# A minibinder for dihydropteroate synthase, mutation by mutation

Our target was dihydropteroate synthase, an enzyme of folate synthesis, from Candidatus Methanomassiliicoccus intestinalis. The site combined a loop with a helical surface where acidic side chains lay among hydrophobic ones.

Here is the target: MKSNIFLSSSSKKPLVMGILNVTPDSFSDGGRHLDFKRAQVHAERMLDEGADIIDIGGESTRPGSLPVSVDEELKRVIPILKQIADSYDVPISVDTRKAEVAEAALEAGASIINDVSGFSNDMMELIASSGAKAVLMHSLWDPDVMQKNVCSDTYSDVISDMLVWAEQRIFAAEEFGVKKSQLIFDPGIGFGKLSSHNLEIIRRCSELKSIGLPLLIGASRKNFIGELTKKPPSERLGGSLAVVAAVYGCADIVRVHDVTETVDLVKVLDAIQDY

And here is the starting binder, 74 residues long: MSLREKLKKLWKIYKELRKWFFEKFSEIEEKYGDDEEKFEEEREKLRKVQAPKQERMVKLLEEVMEARREAERS

Predicted starting complex, target first:
Amino acid sequence: MKSNIFLSSSSKKPLVMGILNVTPDSFSDGGRHLDFKRAQVHAERMLDEGADIIDIGGESTRPGSLPVSVDEELKRVIPILKQIADSYDVPISVDTRKAEVAEAALEAGASIINDVSGFSNDMMELIASSGAKAVLMHSLWDPDVMQKNVCSDTYSDVISDMLVWAEQRIFAAEEFGVKKSQLIFDPGIGFGKLSSHNLEIIRRCSELKSIGLPLLIGASRKNFIGELTKKPPSERLGGSLAVVAAVYGCADIVRVHDVTETVDLVKVLDAIQDY
Amino acid sequence: MSLREKLKKLWKIYKELRKWFFEKFSEIEEKYGDDEEKFEEEREKLRKVQAPKQERMVKLLEEVMEARREAERS
Repeated sequence: MKSNIFLSSSSKKPLVMGILNVTPDSFSDGGRHLDFKRAQVHAERMLDEGADIIDIGGESTRPGSLPVSVDEELKRVIPILKQIADSYDVPISVDTRKAEVAEAALEAGASIINDVSGFSNDMMELIASSGAKAVLMHSLWDPDVMQKNVCSDTYSDVISDMLVWAEQRIFAAEEFGVKKSQLIFDPGIGFGKLSSHNLEIIRRCSELKSIGLPLLIGASRKNFIGELTKKPPSERLGGSLAVVAAVYGCADIVRVHDVTETVDLVKVLDAIQDY
Repeated sequence: MSLREKLKKLWKIYKELRKWFFEKFSEIEEKYGDDEEKFEEEREKLRKVQAPKQERMVKLLEEVMEARREAERS
């Protein structure tokens, strides 16, 4: 297993996690070969730009996305993941909800599981037995209580709700043998939340440090930014950087599409804070 | 009360609060969803009832977090 991410409590500078989505261009034979080559170029570019972590996913978690089978997800993720792991000394995160995919990714050289679904029991067993780091992400889905709609009142106080949820999920993970030191908390910006909730989380991110886990903030190009700036995802760079600046000193990891610009921002903010 | 017992109690209260909220919100939406002014009025009334329930949950959360910090010191 590759070296775990070293997170220093004395540094305000977050690590930059670059997003590598491995999605098909088409379903033809040439499509899969081209998808791999595009992913390889993209990963190498992000590493050249200064990404500290590469997050590899083969299934979109966006609303309206079609389900991807385990076999298909493996075919998308494992080849590129193994190539990066064999070629570079960089922590690799696998973005998956499936324990089978996560297990194969760890065997191929990943060291972080990034699971947007809040861990199934099978996933908890894998995290415990492997010793991998894992991102625990808050979302509105609660298997004990059906939630059909999100509104401004879904949370009386979104921070308090997240703290309760996080404490329970940490406890559940510990019951499976997961150590708290393996966990990273992600408040799940844009997952079952209104723009007002997302802004509240960003404004109050320091309160989430009370969970006692490193914080991962992923707000890059998300809809709430576009609602404010009236711009499509490809034009949300300025707003995305504004969020990184707003959570600087709080976030331990920022998950982004625009690696060069984020790395530059973090370097300048680090220099400013040293004064 | 042990940390495990506090966590079980906290989770029970949390689940009950969320179930209660969604049931009440669904009733308001069904009855007033087409009347923006009345809908907002009823949401505010619901929010006022929700607030003290939330406060009780937060107090127990604080106890859980303190118990966890104490366990980690030893």

Every structure and binding outcome I'll describe was a computer prediction, with nothing measured at the bench. A script made each variant from the best design so far, which I'll call the template. Residues numbered above 74 belong to the target.

## R to Y at position 18, F to W at position 25

With these two first-helix mutations, predicted affinity fell. Binder R18 had formed a salt bridge with target D161 and hydrogen bonds to Q147 and the T154 backbone. Tyrosine packed there and hydrogen-bonded to D161, but offered no charge, while W25 added contact with target D153. I suspect the lost charge, though either mutation could have been responsible. Neither was kept.

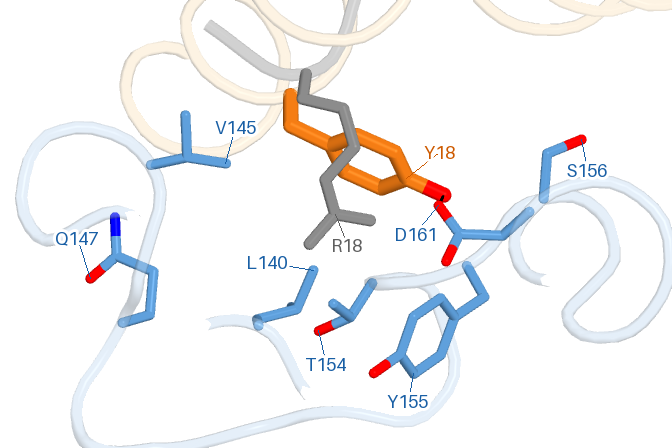
R to Y at position 18 near target Q147, T154 and D161, with the old side chain gray, the new orange and target residues blue. Here and below, any dashes link polar atoms that lie close in one sampled model; the discussion ignores those that don't recur across predictions.

## K to V at position 15

I'd call this mutation neutral for predicted binding. Binder K15 had rested against target D144, whereas valine found no lasting partner, so that contact seemed dispensable. The template stayed.

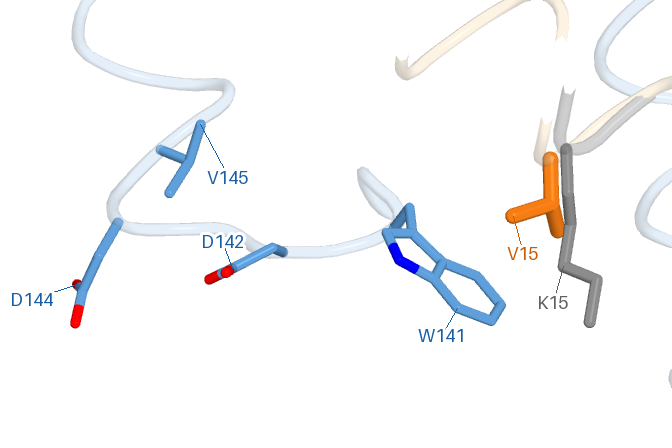
K to V at position 15, with target D144 and V145.

## F to T at position 22, M to V at position 65

With this pair present, the modelled hold loosened. Binder F22 had only grazed the target, but M65, on the second helix, had lain against target E167 and S210. Valine merely brushed E167, perhaps lacking the reach, and binder R18 lost its salt bridge. Both mutations were dropped.

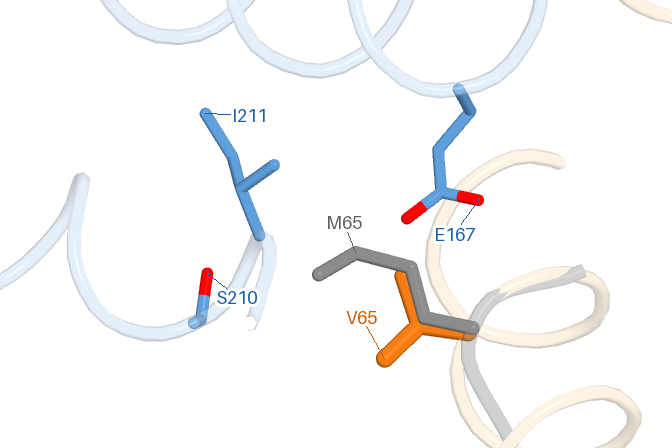
M to V at position 65, with target E167, S210 and I211.

## F to K at position 21

This variant looked like a better binder than the template in the prediction. The phenylalanine had leaned on target loop residues D153 and T154. Lysine hydrogen-bonded to both backbones and to S156, which binder Q50 now bonded as well. Those bonds plausibly outweighed the loss of binder R18's salt bridge. This became the template.

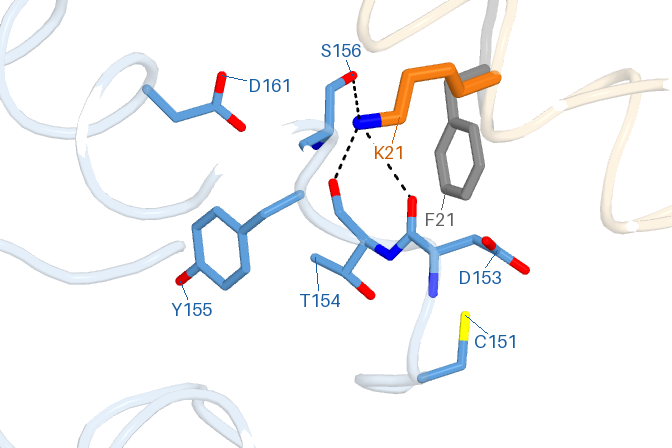
F to K at position 21, with target D153, T154 and S156.

## L to R at position 7, E to D at position 72

With these mutations, computed affinity rose, and both were carried forward. Binder R7 preserved leucine's packing against target E167 and F171 and added salt bridges to E167 and E174. Arginine's long stem and charged tip suit such a mixed surface. Binder D72 simply retained the bridge to target K180, so I'd guess R7 mattered more, though it was never introduced alone.

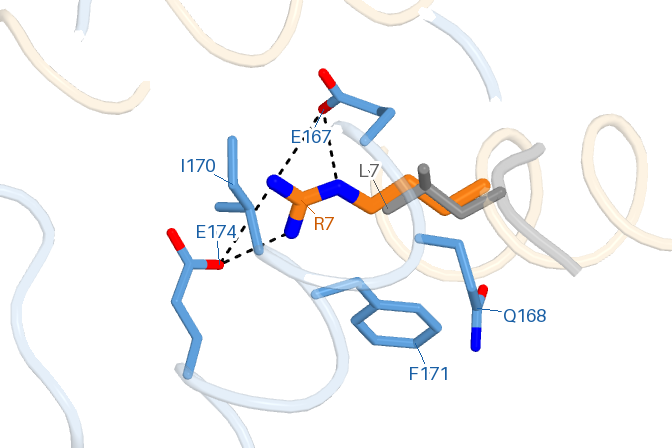
L to R at position 7, with target E167, F171 and E174.

## F to R at position 22

I'd rate this one a draw for expected binding. Binder F22 had only skimmed target M146, and arginine made no stable contact, suggesting a peripheral position. The template was unchanged.

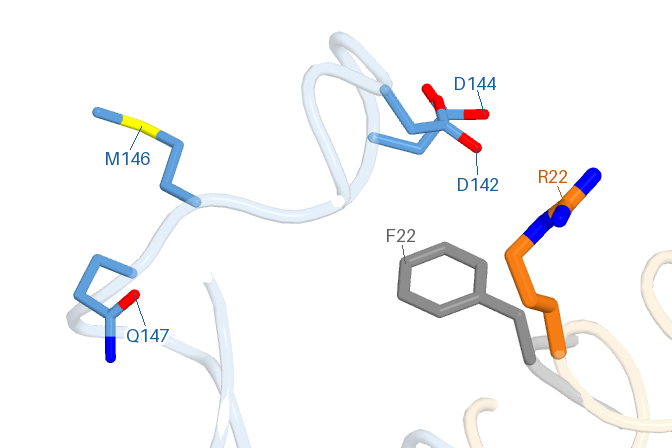
F to R at position 22, with target M146 and Q147.

## K to P at position 8

Once proline was present, the predicted hold loosened sharply. Binder K8 had touched target F171, but the variant could not be placed reliably, leaving no new contacts to read. Proline lacks a backbone hydrogen-bond donor and probably disrupted the first helix. It was discarded.

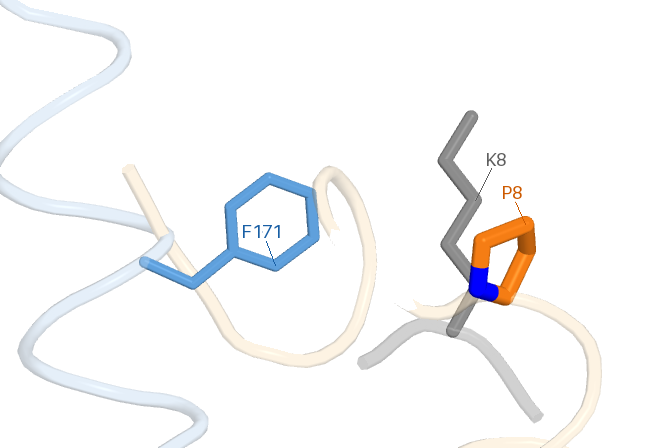
K to P at position 8, laid onto the template's pose beside target F171.

## F to M at position 25, R to P at position 47

This variant was modelled as a worse binder than the template and was set aside. Both binder residues had engaged target D153, F25 by packing and R47 through a salt bridge. Methionine scarcely reached it, and proline lost the bridge and may also have strained the second helix.

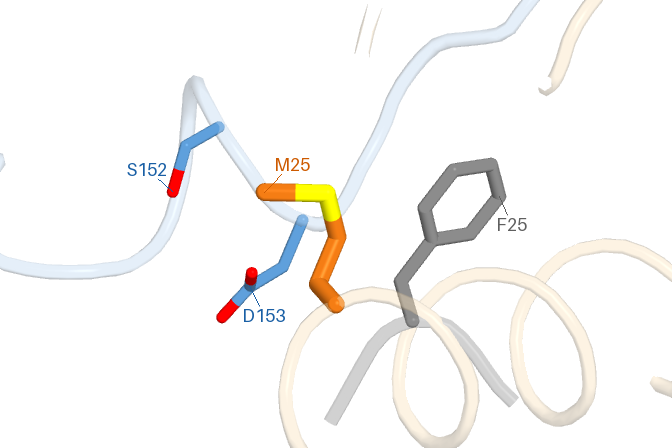
F to M at position 25, with target S152 and D153.

## L to Q at position 10, V to F at position 64

With this pair, predicted affinity fell steeply, and the template stood. Binder L10 had sat against target V164, and V64 against target E167. No trustworthy pose emerged, so I can only infer that glutamine was too polar for its spot, phenylalanine too bulky, or both.

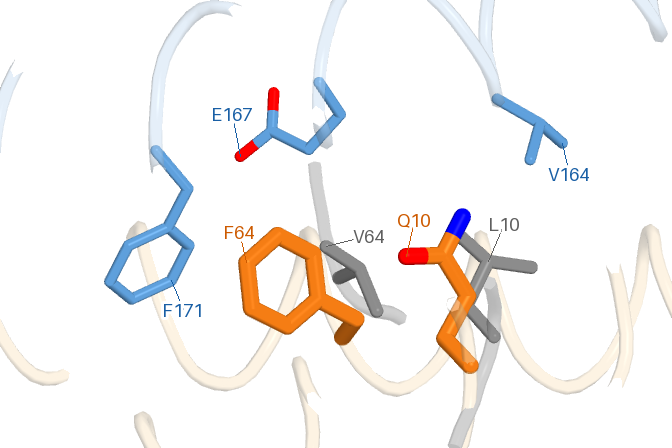
L to Q at position 10 and V to F at position 64, with target V164, E167 and F171.

## L to K at position 61

I'd call this a heavy loser for predicted binding. Binder L61 had nestled against target S160, L163 and V164. The variant had no dependable pose, plausibly because burying a charge against that largely hydrophobic patch was too costly. Leucine stayed.

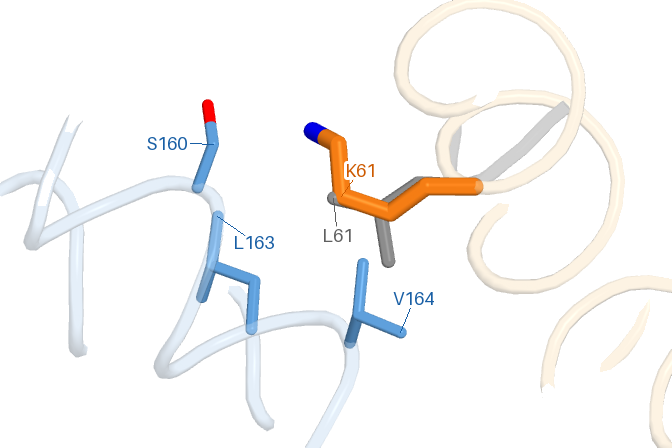
L to K at position 61, with target S160, L163 and V164.

## R to F at position 4, R to W at position 47

With both aromatics present, the computed grip held about steady. Binder F4 kept contact with target F171 but lost the salt bridge to E175. Binder W47 traded its bridge to target D153 for a hydrogen bond and packing against D153 and S156. Gains may have offset losses, and the template remained.

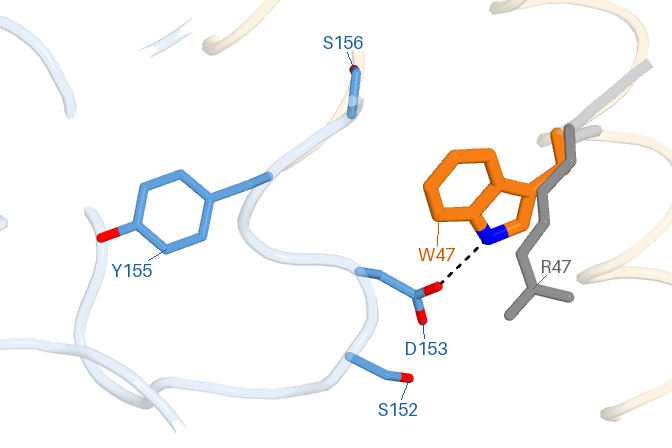
R to W at position 47, with target D153 and S156.

## R to M at position 7, K to F at position 21

This variant looked weaker than the template in predicted binding and was not kept. Binder M7 still packed against the target helix, but without salt bridges to E167 and E174. Binder F21 gave up lysine's hydrogen bonds to the target loop. Either loss could have contributed.

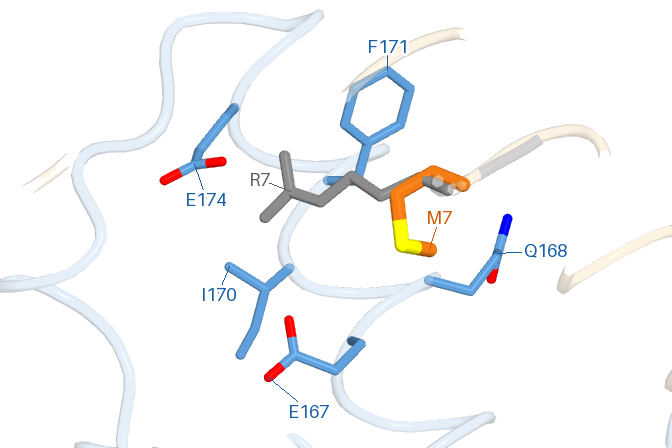
R to M at position 7, with target E167, F171 and E174.

## K to F at position 21, M to L at position 65

With these mutations, modelled affinity rose, giving a new template. Binder L65 touched target I211 as well as S210. F21 again gave up the loop hydrogen bonds, but this time binder R18 regained its bonds to target D161 and the T154 backbone. Leucine may have fitted better, or R18 may have compensated. Since F21 appeared here too, losing R7 became the likelier explanation for the previous variant.

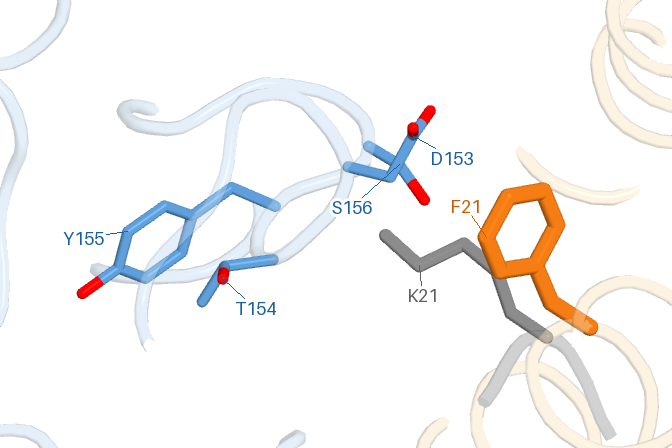
K to F at position 21, with target D153, T154 and S156.

## Q to M at position 54

I'd call this mutation a loser for computed binding. Binder Q54 had hydrogen-bonded to target S160 and D161. Methionine, similar in size, kept only the packing against S156, suggesting that the polar amide mattered. Glutamine stayed.

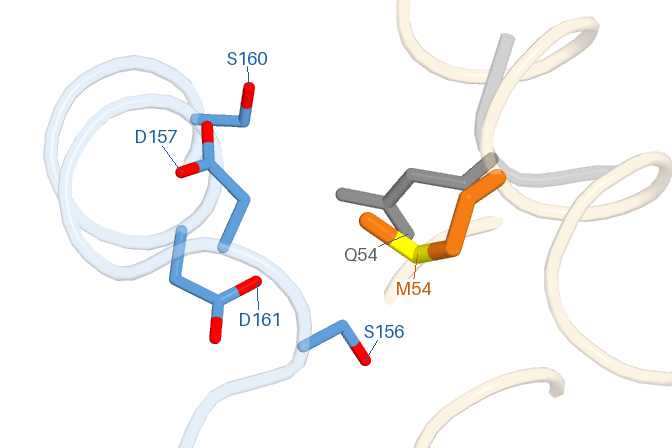
Q to M at position 54, with target S156, S160 and D161.

## L to Y at position 10, F to E at position 22

With this pair in place, the expected hold loosened drastically, and neither mutation was kept. Binder L10 had contacted target V164, and F22 had by now settled against target T154. Without a credible new pose, the cause remained uncertain: tyrosine may have crowded V164, or the acidic loop may have repelled glutamate.

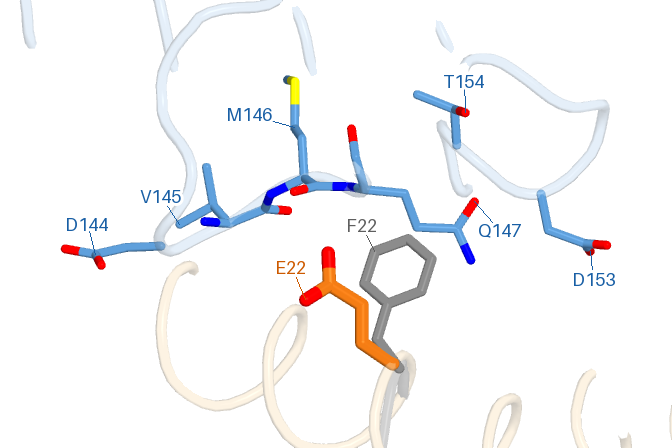
F to E at position 22, laid onto the template's pose near target D144, D153 and T154.

## What this target wants from a binder

The best design overall was this: MSLREKRKKLWKIYKELRKWFFEKFSEIEEKYGDDEEKFEEEREKLRKVQAPKQERMVKLLEEVLEARREADRS

It carried L to R at position 7, M to L at position 65 and E to D at position 72, with position 21 back at phenylalanine. It was predicted to bind far better than the starting design, with a confidently modelled interface.

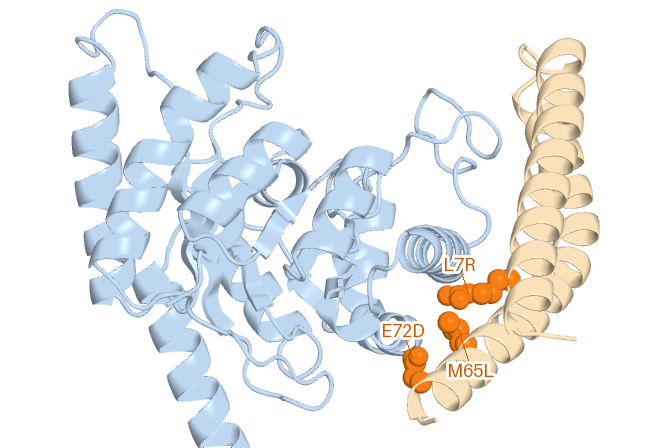
The final complex, with the target pale blue, the binder pale orange and side chains that differ from the start as orange spheres.

The predictions favored a hydrophobic center, with binder L10, W11, Y14, M57 and L61 around target V164, and L65 beside I211. Around it they favored complementary charges: binder R7 facing target E167 and E174, R18 facing D161, and an acid at position 72 facing K180. They also favored a hydrogen-bonding side chain at position 54.

The binder had more freedom along the target loop, where position 21 accommodated lysine or phenylalanine depending on context, 15 tolerated valine and 22 tolerated arginine. The predictions argued against proline within the helices and a charge at position 61. On the weaker evidence of paired mutations, they also discouraged polar or bulky residues at 10, bulk at 64 and a short side chain at 65.